The target is an NlpC/P60 domain-containing protein from the cyanobacterium Chamaesiphon, and the chain modelled here may be only one domain of it. NlpC/P60 domains are best known as peptidases that cut bacterial cell-wall peptides. The binder is a 64-residue minibinder. Everything below is computed, not measured: the complexes are models, and each verdict on binding reflects how a model scores the interface.

Target sequence: MYQKILVCALLISASILPAHANSEERDEIFTSEDLYTVAVEAKSWQGTRYRYGGKDKNGIDCSHFVYAVYNRIFEGYDYRMADEYLHDSDFSPTKSPLVGDVIIFPAVGSSSAHMGIITDVQGKKFIGAQTSTGVKEASFASGSYWGKRPYRILSLLPSD

Starting binder sequence: MRRKSRISPEFKKRAVLVYNALLHPEKAEEIIAQNPGLSDEDRQLIRDYADGSLDAMRAFLARA

The two are predicted to dock like this:
């Protein structure tokens, strides 16, 4: 059973059913509500300029942006470079993305890795710190620049 | 890794409402109506998010 007040709002955008009934391996778990809070935080960074190695509102890069957002919401969140997410045991690949999940575009040829945070599941949008625009929403729909690159979506929540 | 949220349950509930209003601005009044226990401040916050106000987003997070 889902939380009545919050799930009512989630029904607009929900893409999976929470099945998080097993708590024996964890003392405390988070829910999709925390991932919505990640997305709220992420959107508040819009307009921040890009800076390689940047870590704050004066300039930030893609991996530090995801770190800054997630670390605001989750205690003990460690910094990871974009490519490190592909092998990180805390994140599970998912074909059923949630708002707040991480999207990762691995390095391909001379193109460096990129990453961001899912902001719109149905609209296929994410927000990330991009060299050309700073922190801004972009599309990963199949016909878009990012949708044509290989990508994976990773979640701190288990997927069905 | 055991993950704890820094964010109170009450704040997270509001975050869901305001974010859904951001995604679906035409449903802001429906969201408000479905949550009759909201304060006047929270109702205005939902409307401000529906308008895409970056200032409202930042002000909301300052309360976390």

The site centres on a target helix running from Glu33 to Ser44. Its Thr37, Ala39 and Val40 offer small or nonpolar surface, Glu33 and Asp34 add negative charge at one end, and Lys43 adds positive charge near the other. Around it lie the loop from Glu28 to Phe30, the stretch from Asn71 to Asp78, and the more isolated Arg80, Asp90, Val99, Thr119 and Asp120.

The starting binder meets this surface with three elements. Its N-terminal loop, residues 1 to 7, lies along the target's loops, where Arg3 forms a salt bridge with target Asp90 and Arg6 pairs backbone to backbone with target Ile73. Its first helix crosses the target helix, with Tyr19 against target Tyr36, Ala39, Val40, Val99 and Thr119. Its last helix places Leu54, Met57, Arg58 and Leu61 near target Val40 to Ser44. Each round below is compared with the running best, which at first is this starting design.

## Round 1: Met57

The substitution is isoleucine in place of Met57, on the binder's last helix. It is predicted to weaken binding greatly, and the running best is unchanged. Met57 packs against target Lys43, whereas Ile57 has no steady target contact. The modelled pose also shifts, and binder Tyr49 loses its packing on target Val40. A likely reason is that the shorter, branched side chain cannot cover the lysine as the long, flexible methionine does.

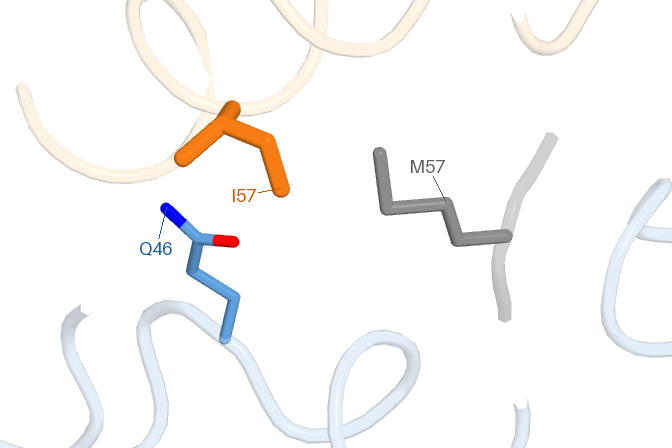
Isoleucine in place of Met57, near target Gln46, with the old side chain in gray, the new one in orange and target residues in blue. These views use one predicted model apiece and draw its polar contacts as dashes; the text goes by what most predictions agree on, which may be fewer bonds.

## Round 2: Arg3, Lys4 and Val16

Three substitutions come together: lysine in place of Arg3, methionine in place of Lys4, and phenylalanine in place of Val16. The variant scores far below the running best and is dropped. Arg3 packs on target Phe30 and bridges to Asp90, but Lys3 only grazes Asp90. Lys4 sits on target Glu75 and pairs with its backbone; Met4 turns to Asp27 instead. Phe16 keeps Tyr36 and reaches target Ile5, Ala9 and Ile12, but gives up Glu33. The loss of positive charge beside acidic residues may contribute, though the round cannot say which substitution matters most.

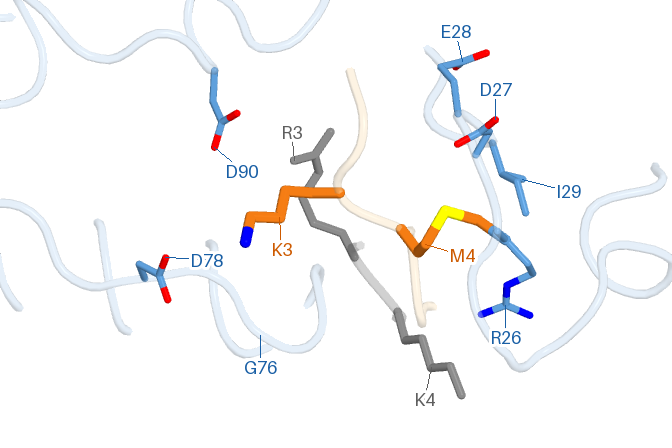
Lysine in place of Arg3 and methionine in place of Lys4, with target Asp27, Glu28, Ile29, Gly76 and Asp90 among the residues drawn.

## Round 3: Asn20

Tyrosine in place of Asn20 is tried on the first helix. Predicted affinity falls steeply, so the running best stands. Asn20 makes only light contact with target Ile12, Ser13 and Tyr36. Tyr20 packs on target Leu6, but neighbouring Tyr19 loses its packing on Val40, which Val18 now takes up. The edge of this helix probably has little room for a bulky ring, and the new contact appears to come at the expense of an older one.

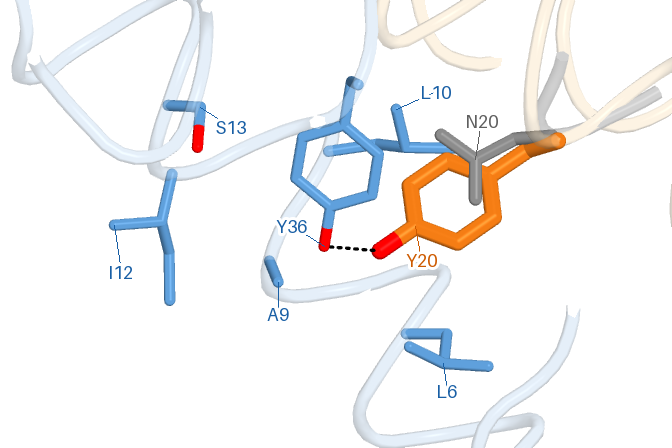
Tyrosine in place of Asn20, beside target Leu6, Ala9, Leu10, Ile12, Ser13 and Tyr36.

## Round 4: Val18

Here serine takes the place of Val18, also on the first helix. The substitution is predicted to strengthen binding, and the design carrying it becomes the running best. Val18 hardly meets target Val40, and Ser18 has no steady target contact, so little is given up directly. Elsewhere, binder Lys12 gains packing on Thr37 while Phe11 loses it, and Arg58 packs on target Ser44 and moves clear of the like-charged target Lys57. These contacts do not fully explain the gain; a small polar residue may simply suit a position that does little at the interface.

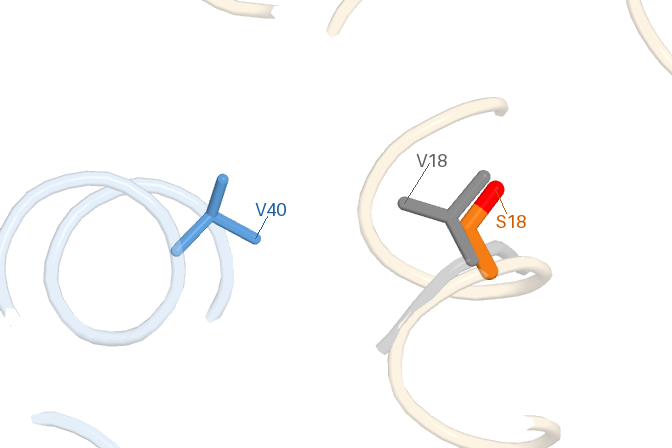
Serine in place of Val18, near target Val40.

## Round 5: Met1, Leu23 and Ala64

This round combines asparagine in place of Met1, tryptophan in place of Leu23, and tryptophan in place of Ala64. The result is a large predicted loss, and none of the three is kept. Residue 1 grazes target Asp90 before and after. Leu23 packs on target Asp120; Trp23 moves to Lys43 and Thr119 and hydrogen-bonds to Glu137. Trp64, near the binder's end, makes only light contact. The pose shifts, and Tyr19 loses its packing on target Lys43. Two large rings may be hard to fit without moving the binder, but the substitutions are not separated here.

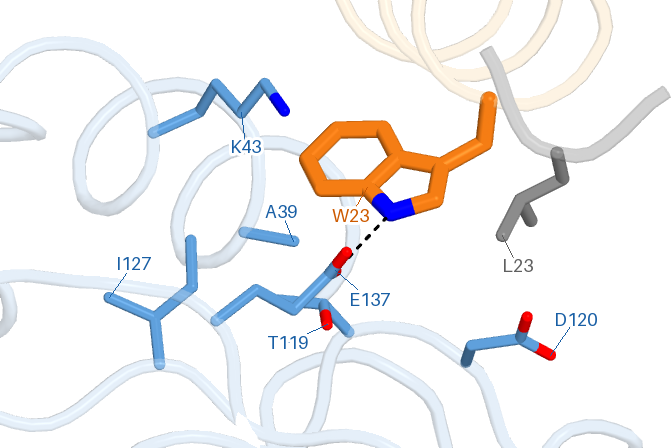
Tryptophan in place of Leu23, with target Ala39, Lys43, Thr119, Asp120, Ile127 and Glu137.

## Round 6: Arg3

Tyrosine in place of Arg3 is the only substitution, in the N-terminal loop. Predicted affinity is essentially level with the running best, which is retained. Arg3 has a salt bridge with target Asp90 and packs on Phe30, but lies close to the like-charged Arg80. Tyr3 hydrogen-bonds to both Arg80 and Asp90 and packs on target Phe74, Gly76, Tyr77, Asp90 and Leu156. The aromatic packing and hydrogen bonds plausibly make up for the lost salt bridge.

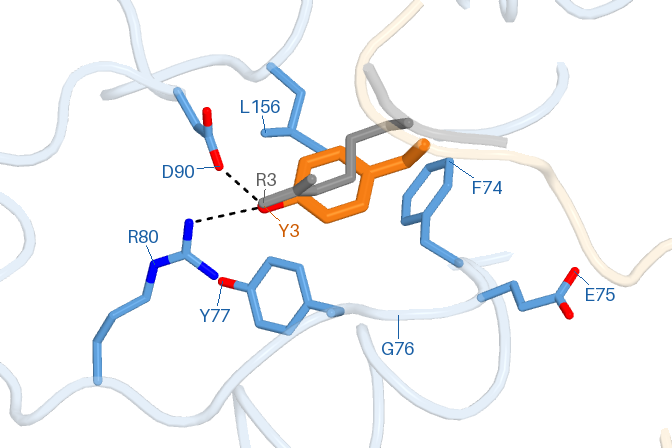
Tyrosine in place of Arg3, surrounded by target Phe74, Glu75, Gly76, Tyr77, Arg80, Asp90 and Leu156.

## Round 7: Lys4, Lys13 and Tyr19

The substitutions are glutamate in place of Lys4, valine in place of Lys13, and tryptophan in place of Tyr19. Together they score far below the running best, which does not change. Glu4 keeps the backbone pairing with target Glu75 but now sets one negative charge near another, which is probably unfavourable. Val13 loses a light contact with Glu33. Trp19 covers nearly the same target residues as Tyr19 but lacks its hydrogen bond to the backbone of Thr119. How the loss divides among the three is unknown.

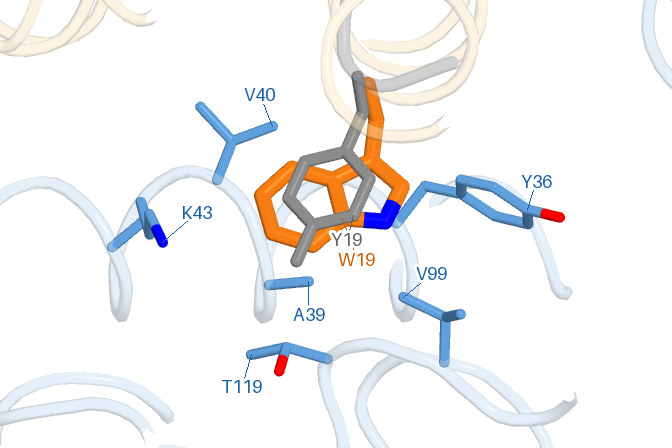
Tryptophan in place of Tyr19, against target Tyr36, Ala39, Val40, Lys43, Val99 and Thr119.

## Round 8: Pro9, Arg14 and Asp55

Glutamate in place of Pro9, glutamine in place of Arg14, and alanine in place of Asp55 are made together. The trio scores above the running best and replaces it, so all three are carried forward. None of the original residues has a steady target contact. Glu9 comes close to the like-charged target Glu33, while Gln14 and Ala55 still touch nothing steadily. Binder Phe11 regains its packing on Thr37. The contacts offer no clear cause, and the gain cannot be assigned to any one substitution.

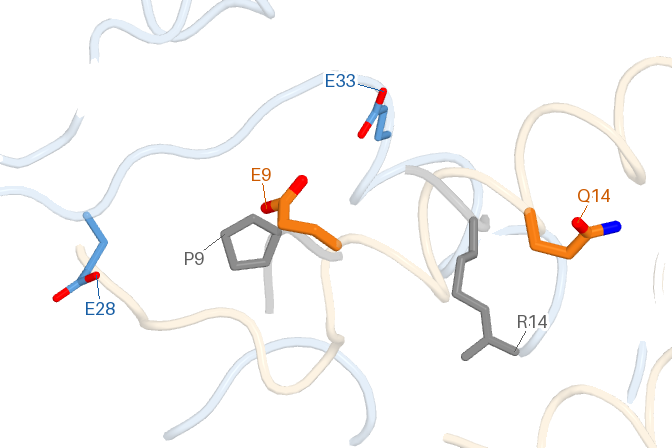
Glutamate in place of Pro9 and glutamine in place of Arg14, near target Glu28 and Glu33.

## Round 9: Leu54

On the last helix, tyrosine stands in place of Leu54. This substitution is predicted to weaken binding, and the running best is kept. Leu54 packs on target Ser44. Tyr54 gains packing on Lys43 and Gln46 and a hydrogen bond to Gln46, yet binder Arg58 loses its hydrogen bond to the backbone of Gln46 and Arg6 loses its packing on Arg72. The larger side chain seems to win contacts of its own while disturbing its neighbours'.

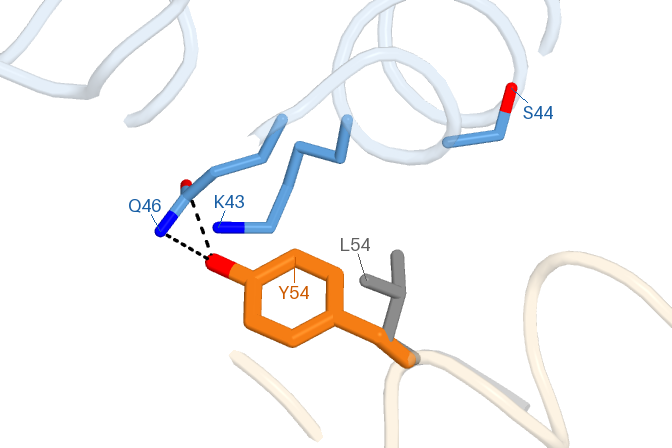
Tyrosine in place of Leu54, by target Lys43, Ser44 and Gln46.

## Round 10: Tyr49

Phenylalanine in place of Tyr49 removes a single hydroxyl group from the third helix. A predicted gain follows, and this design becomes the running best. Tyr49 only skims target Val40, while Phe49 packs on it; Arg6 no longer packs on Arg72. The likely reason is polarity, since a wholly nonpolar ring is a better match for valine.

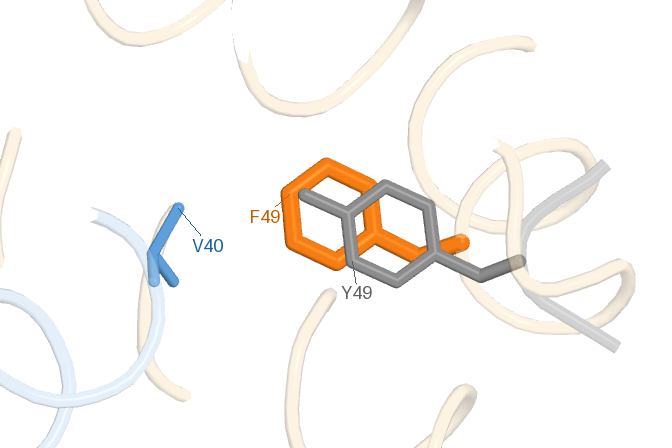
Phenylalanine in place of Tyr49, facing target Val40.

## Round 11: Met1, Arg6 and Tyr19

This round brings arginine in place of Met1, lysine in place of Arg6, and phenylalanine in place of Tyr19. The variant scores about level with the running best and is not adopted. Arg1 loses a light touch on target Asp90. Lys6 reproduces every contact of Arg6, including the backbone pairing with Ile73. Phe19 loses the hydrogen bond to the backbone of Thr119 and the packing on Lys43, but still packs on Tyr36, Ala39, Val40, Val99 and Thr119. Keeping an aromatic ring there may be enough to hold most of the contact.

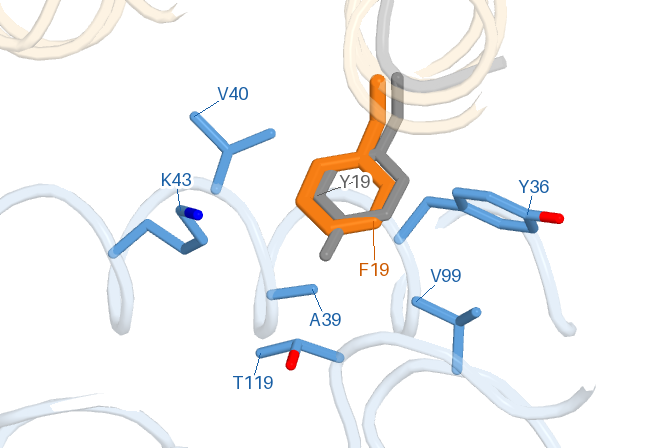
Phenylalanine in place of Tyr19, with target Tyr36, Ala39, Val40, Lys43, Val99 and Thr119.

## Round 12: Ile7, Val16 and Tyr19

Tryptophan in place of Ile7, isoleucine in place of Val16, and glutamate in place of Tyr19 are introduced at once. Predicted affinity falls by a large margin, leaving the running best as it is. Before the change, Ile7 packs on target Thr37 and Ile73, Val16 on Glu33 and Tyr36, and Tyr19 on the centre of the site. Afterwards the model settles on no reliable placement, so new contacts cannot be read. A charged glutamate facing nonpolar Ala39, Val40 and Val99 is a plausible contributor, but the round does not isolate it.

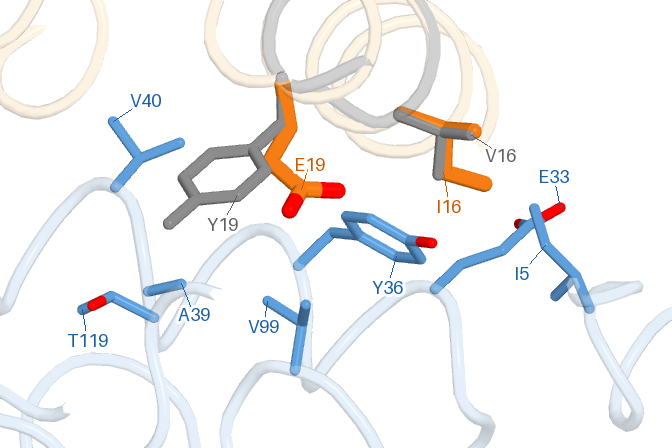
Glutamate in place of Tyr19 and isoleucine in place of Val16, laid onto the earlier pose near target Glu33, Tyr36, Ala39, Val40, Val99 and Thr119.

## Round 13: Arg3, Ser5 and Leu61

The combination is lysine in place of Arg3, lysine in place of Ser5, and valine in place of Leu61. Binding is predicted to be much the same, and the running best stays. Lys3 keeps the salt bridge with target Asp90. Ser5 hydrogen-bonds to Asp34; Lys5 forms a salt bridge with it and packs on Glu28, Phe30 and Phe74. Val61 still packs on Val40 and Glu41. Against this, Lys4 loses Glu28 and Met57 loses Val40. Added positive charge suits the acidic residues here, but these losses may offset it.

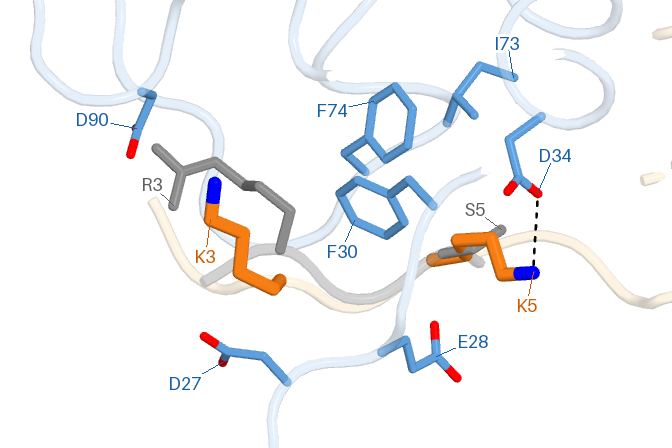
Lysine in place of Arg3 and of Ser5, with target Glu28, Phe30, Asp34, Phe74 and Asp90 among the residues drawn.

## Round 14: Arg2

Leucine replaces Arg2 near the start of the loop. The score barely moves, and the substitution is not carried forward. Arg2 has no steady target contact, while Leu2 packs on target Phe30, Tyr77 and Leu156, as a nonpolar side chain might. At the same time, neighbouring Arg3 loses its salt bridge with Asp90, though it gains a backbone pairing with Glu75. Gain and loss appear to balance.

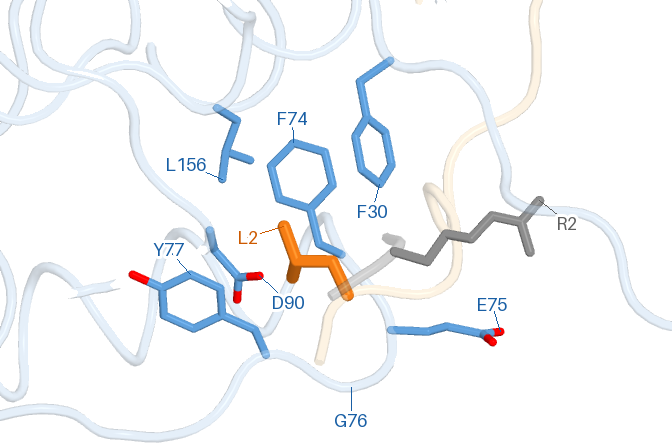
Leucine in place of Arg2, near target Phe30, Phe74, Glu75, Gly76, Tyr77, Asp90 and Leu156.

## Round 15: Glu9

Proline in place of Glu9 restores the residue the starting design has here. Predicted affinity is nearly unchanged, and the running best keeps its glutamate. Glu9 sits near the like-charged target Glu33; Pro9 has no steady contact. Relief from that repulsion seems to be worth little, which also suggests that glutamate at this position adds little to the current design.

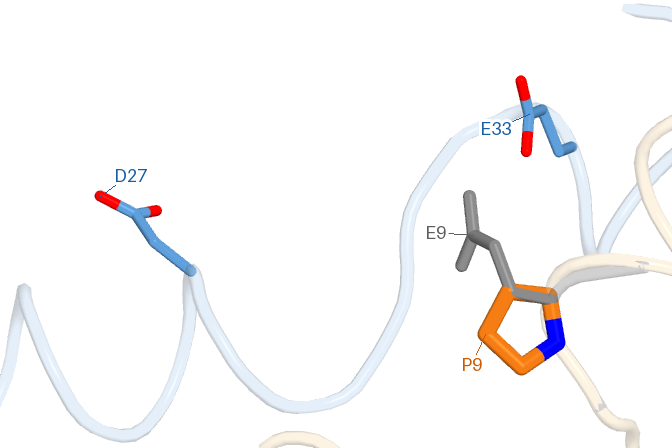
Proline in place of Glu9, near target Asp27 and Glu33.

## Round 16: Arg6

Tyrosine in place of Arg6 is tested alone. It scores on a par with the running best and is set aside. Arg6 hydrogen-bonds to the backbone of target Asn71, pairs with the backbone of Ile73, and packs on Ile73, Phe74 and Glu75. Tyr6 keeps none of these and hydrogen-bonds to the backbone of Arg72 instead. The pose shifts: Met1 now packs on Phe74, Tyr77 and Leu156, while Arg3 loses its salt bridge with Asp90. The new nonpolar contacts from Met1 may compensate.

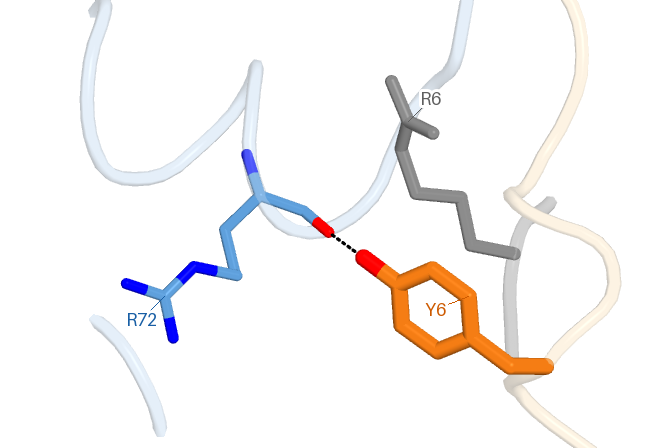
Tyrosine in place of Arg6, near target Arg72.

## Round 17: Met1, Phe11 and Met57

Histidine in place of Met1, tryptophan in place of Phe11, and serine in place of Met57 form this round. They bring a plain predicted loss, and the running best remains. His1 grazes target Asp90 much as Met1 does. Trp11 only skims Thr37, where Phe11 packs. Ser57 gives up Val40 and Lys43 for Ser44, and Tyr19 also loses Val40. The short, polar serine probably covers less nonpolar surface than methionine, although its share of the loss is not isolated.

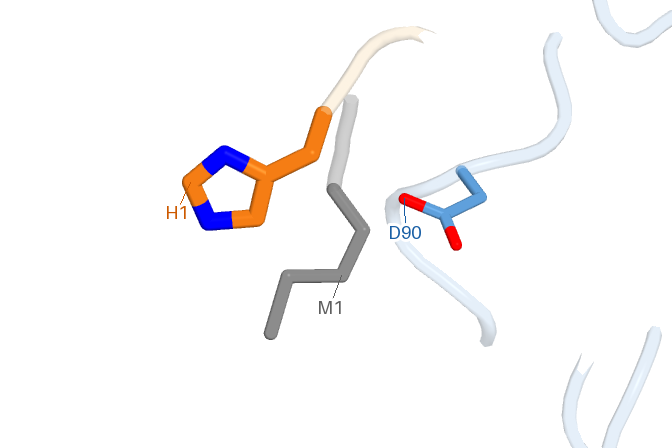
Histidine in place of Met1, beside target Asp90.

## Round 18: Arg6, Glu9 and Leu23

The substitutions are lysine in place of Arg6, threonine in place of Glu9, and serine in place of Leu23. Predicted affinity is about equal to that of the running best, which is not replaced. Lys6 again keeps the contacts of Arg6. Thr9 trades closeness to Glu33 for a hydrogen bond to target Glu28. Ser23 abandons the packing on Asp120, and the pose shifts slightly in character, with Arg3 now pairing with the backbone of Phe30. A nonpolar side chain beside a charged aspartate may contribute little, which would explain why its loss is tolerated.

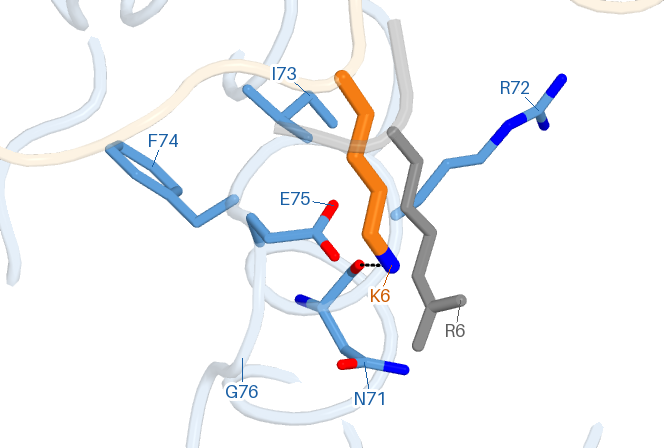
Lysine in place of Arg6, along target Asn71, Arg72, Ile73, Phe74, Glu75 and Gly76.

## The best design and what the site wants

The overall best is the design from round 10. It differs from the start by serine in place of Val18, glutamate in place of Pro9, glutamine in place of Arg14, alanine in place of Asp55, and phenylalanine in place of Tyr49. It is predicted to bind far more strongly than the starting design.

Final binder sequence: MRRKSRISEEFKKQAVLSYNALLHPEKAEEIIAQNPGLSDEDRQLIRDFADGSLAAMRAFLARA

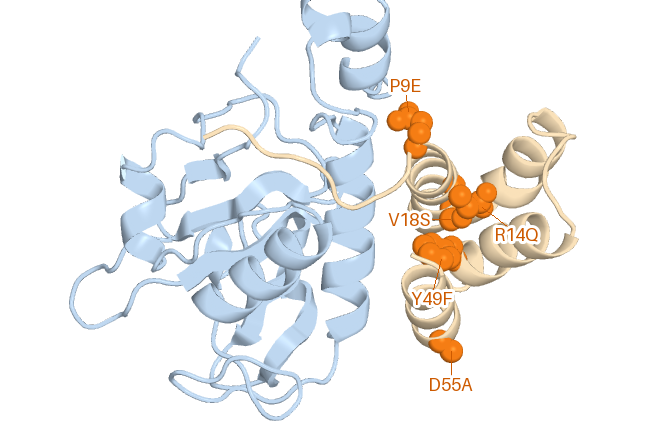
The whole final complex, with the target in pale blue, the binder in pale orange, and the side chains that differ from the start as orange spheres.

The predictions favor a binder that lays nonpolar and aromatic side chains over the middle of the target helix and positive charge along its acidic edges. Around target Val40, phenylalanine at position 49 is the clearest gain. Position 19 appears to want an aromatic ring: phenylalanine is tolerated within a combination, while tryptophan and glutamate appear only in combinations that lose heavily. At position 57, methionine suits Val40 and Lys43; isoleucine alone is costly, and serine belongs to a losing set. Leucine is preferred to tyrosine at position 54.

In the N-terminal loop, a basic residue at position 4 fits target Glu28 and Glu75, and both variants without it fare badly, though never in isolation. Position 3 is more forgiving, since tyrosine matches arginine opposite Asp90. Position 6 accepts arginine, lysine or tyrosine. Lys12, which bridges to Asp34, is never varied, so its importance is untested.

What to avoid is mostly bulk where space seems short. Tyrosine at position 20 is clearly unfavourable, and larger residues at position 16 occur only in poor combinations. Positions with little target contact can still matter, as serine at position 18 shows. A new contact is worth having only if the neighbouring ones survive it.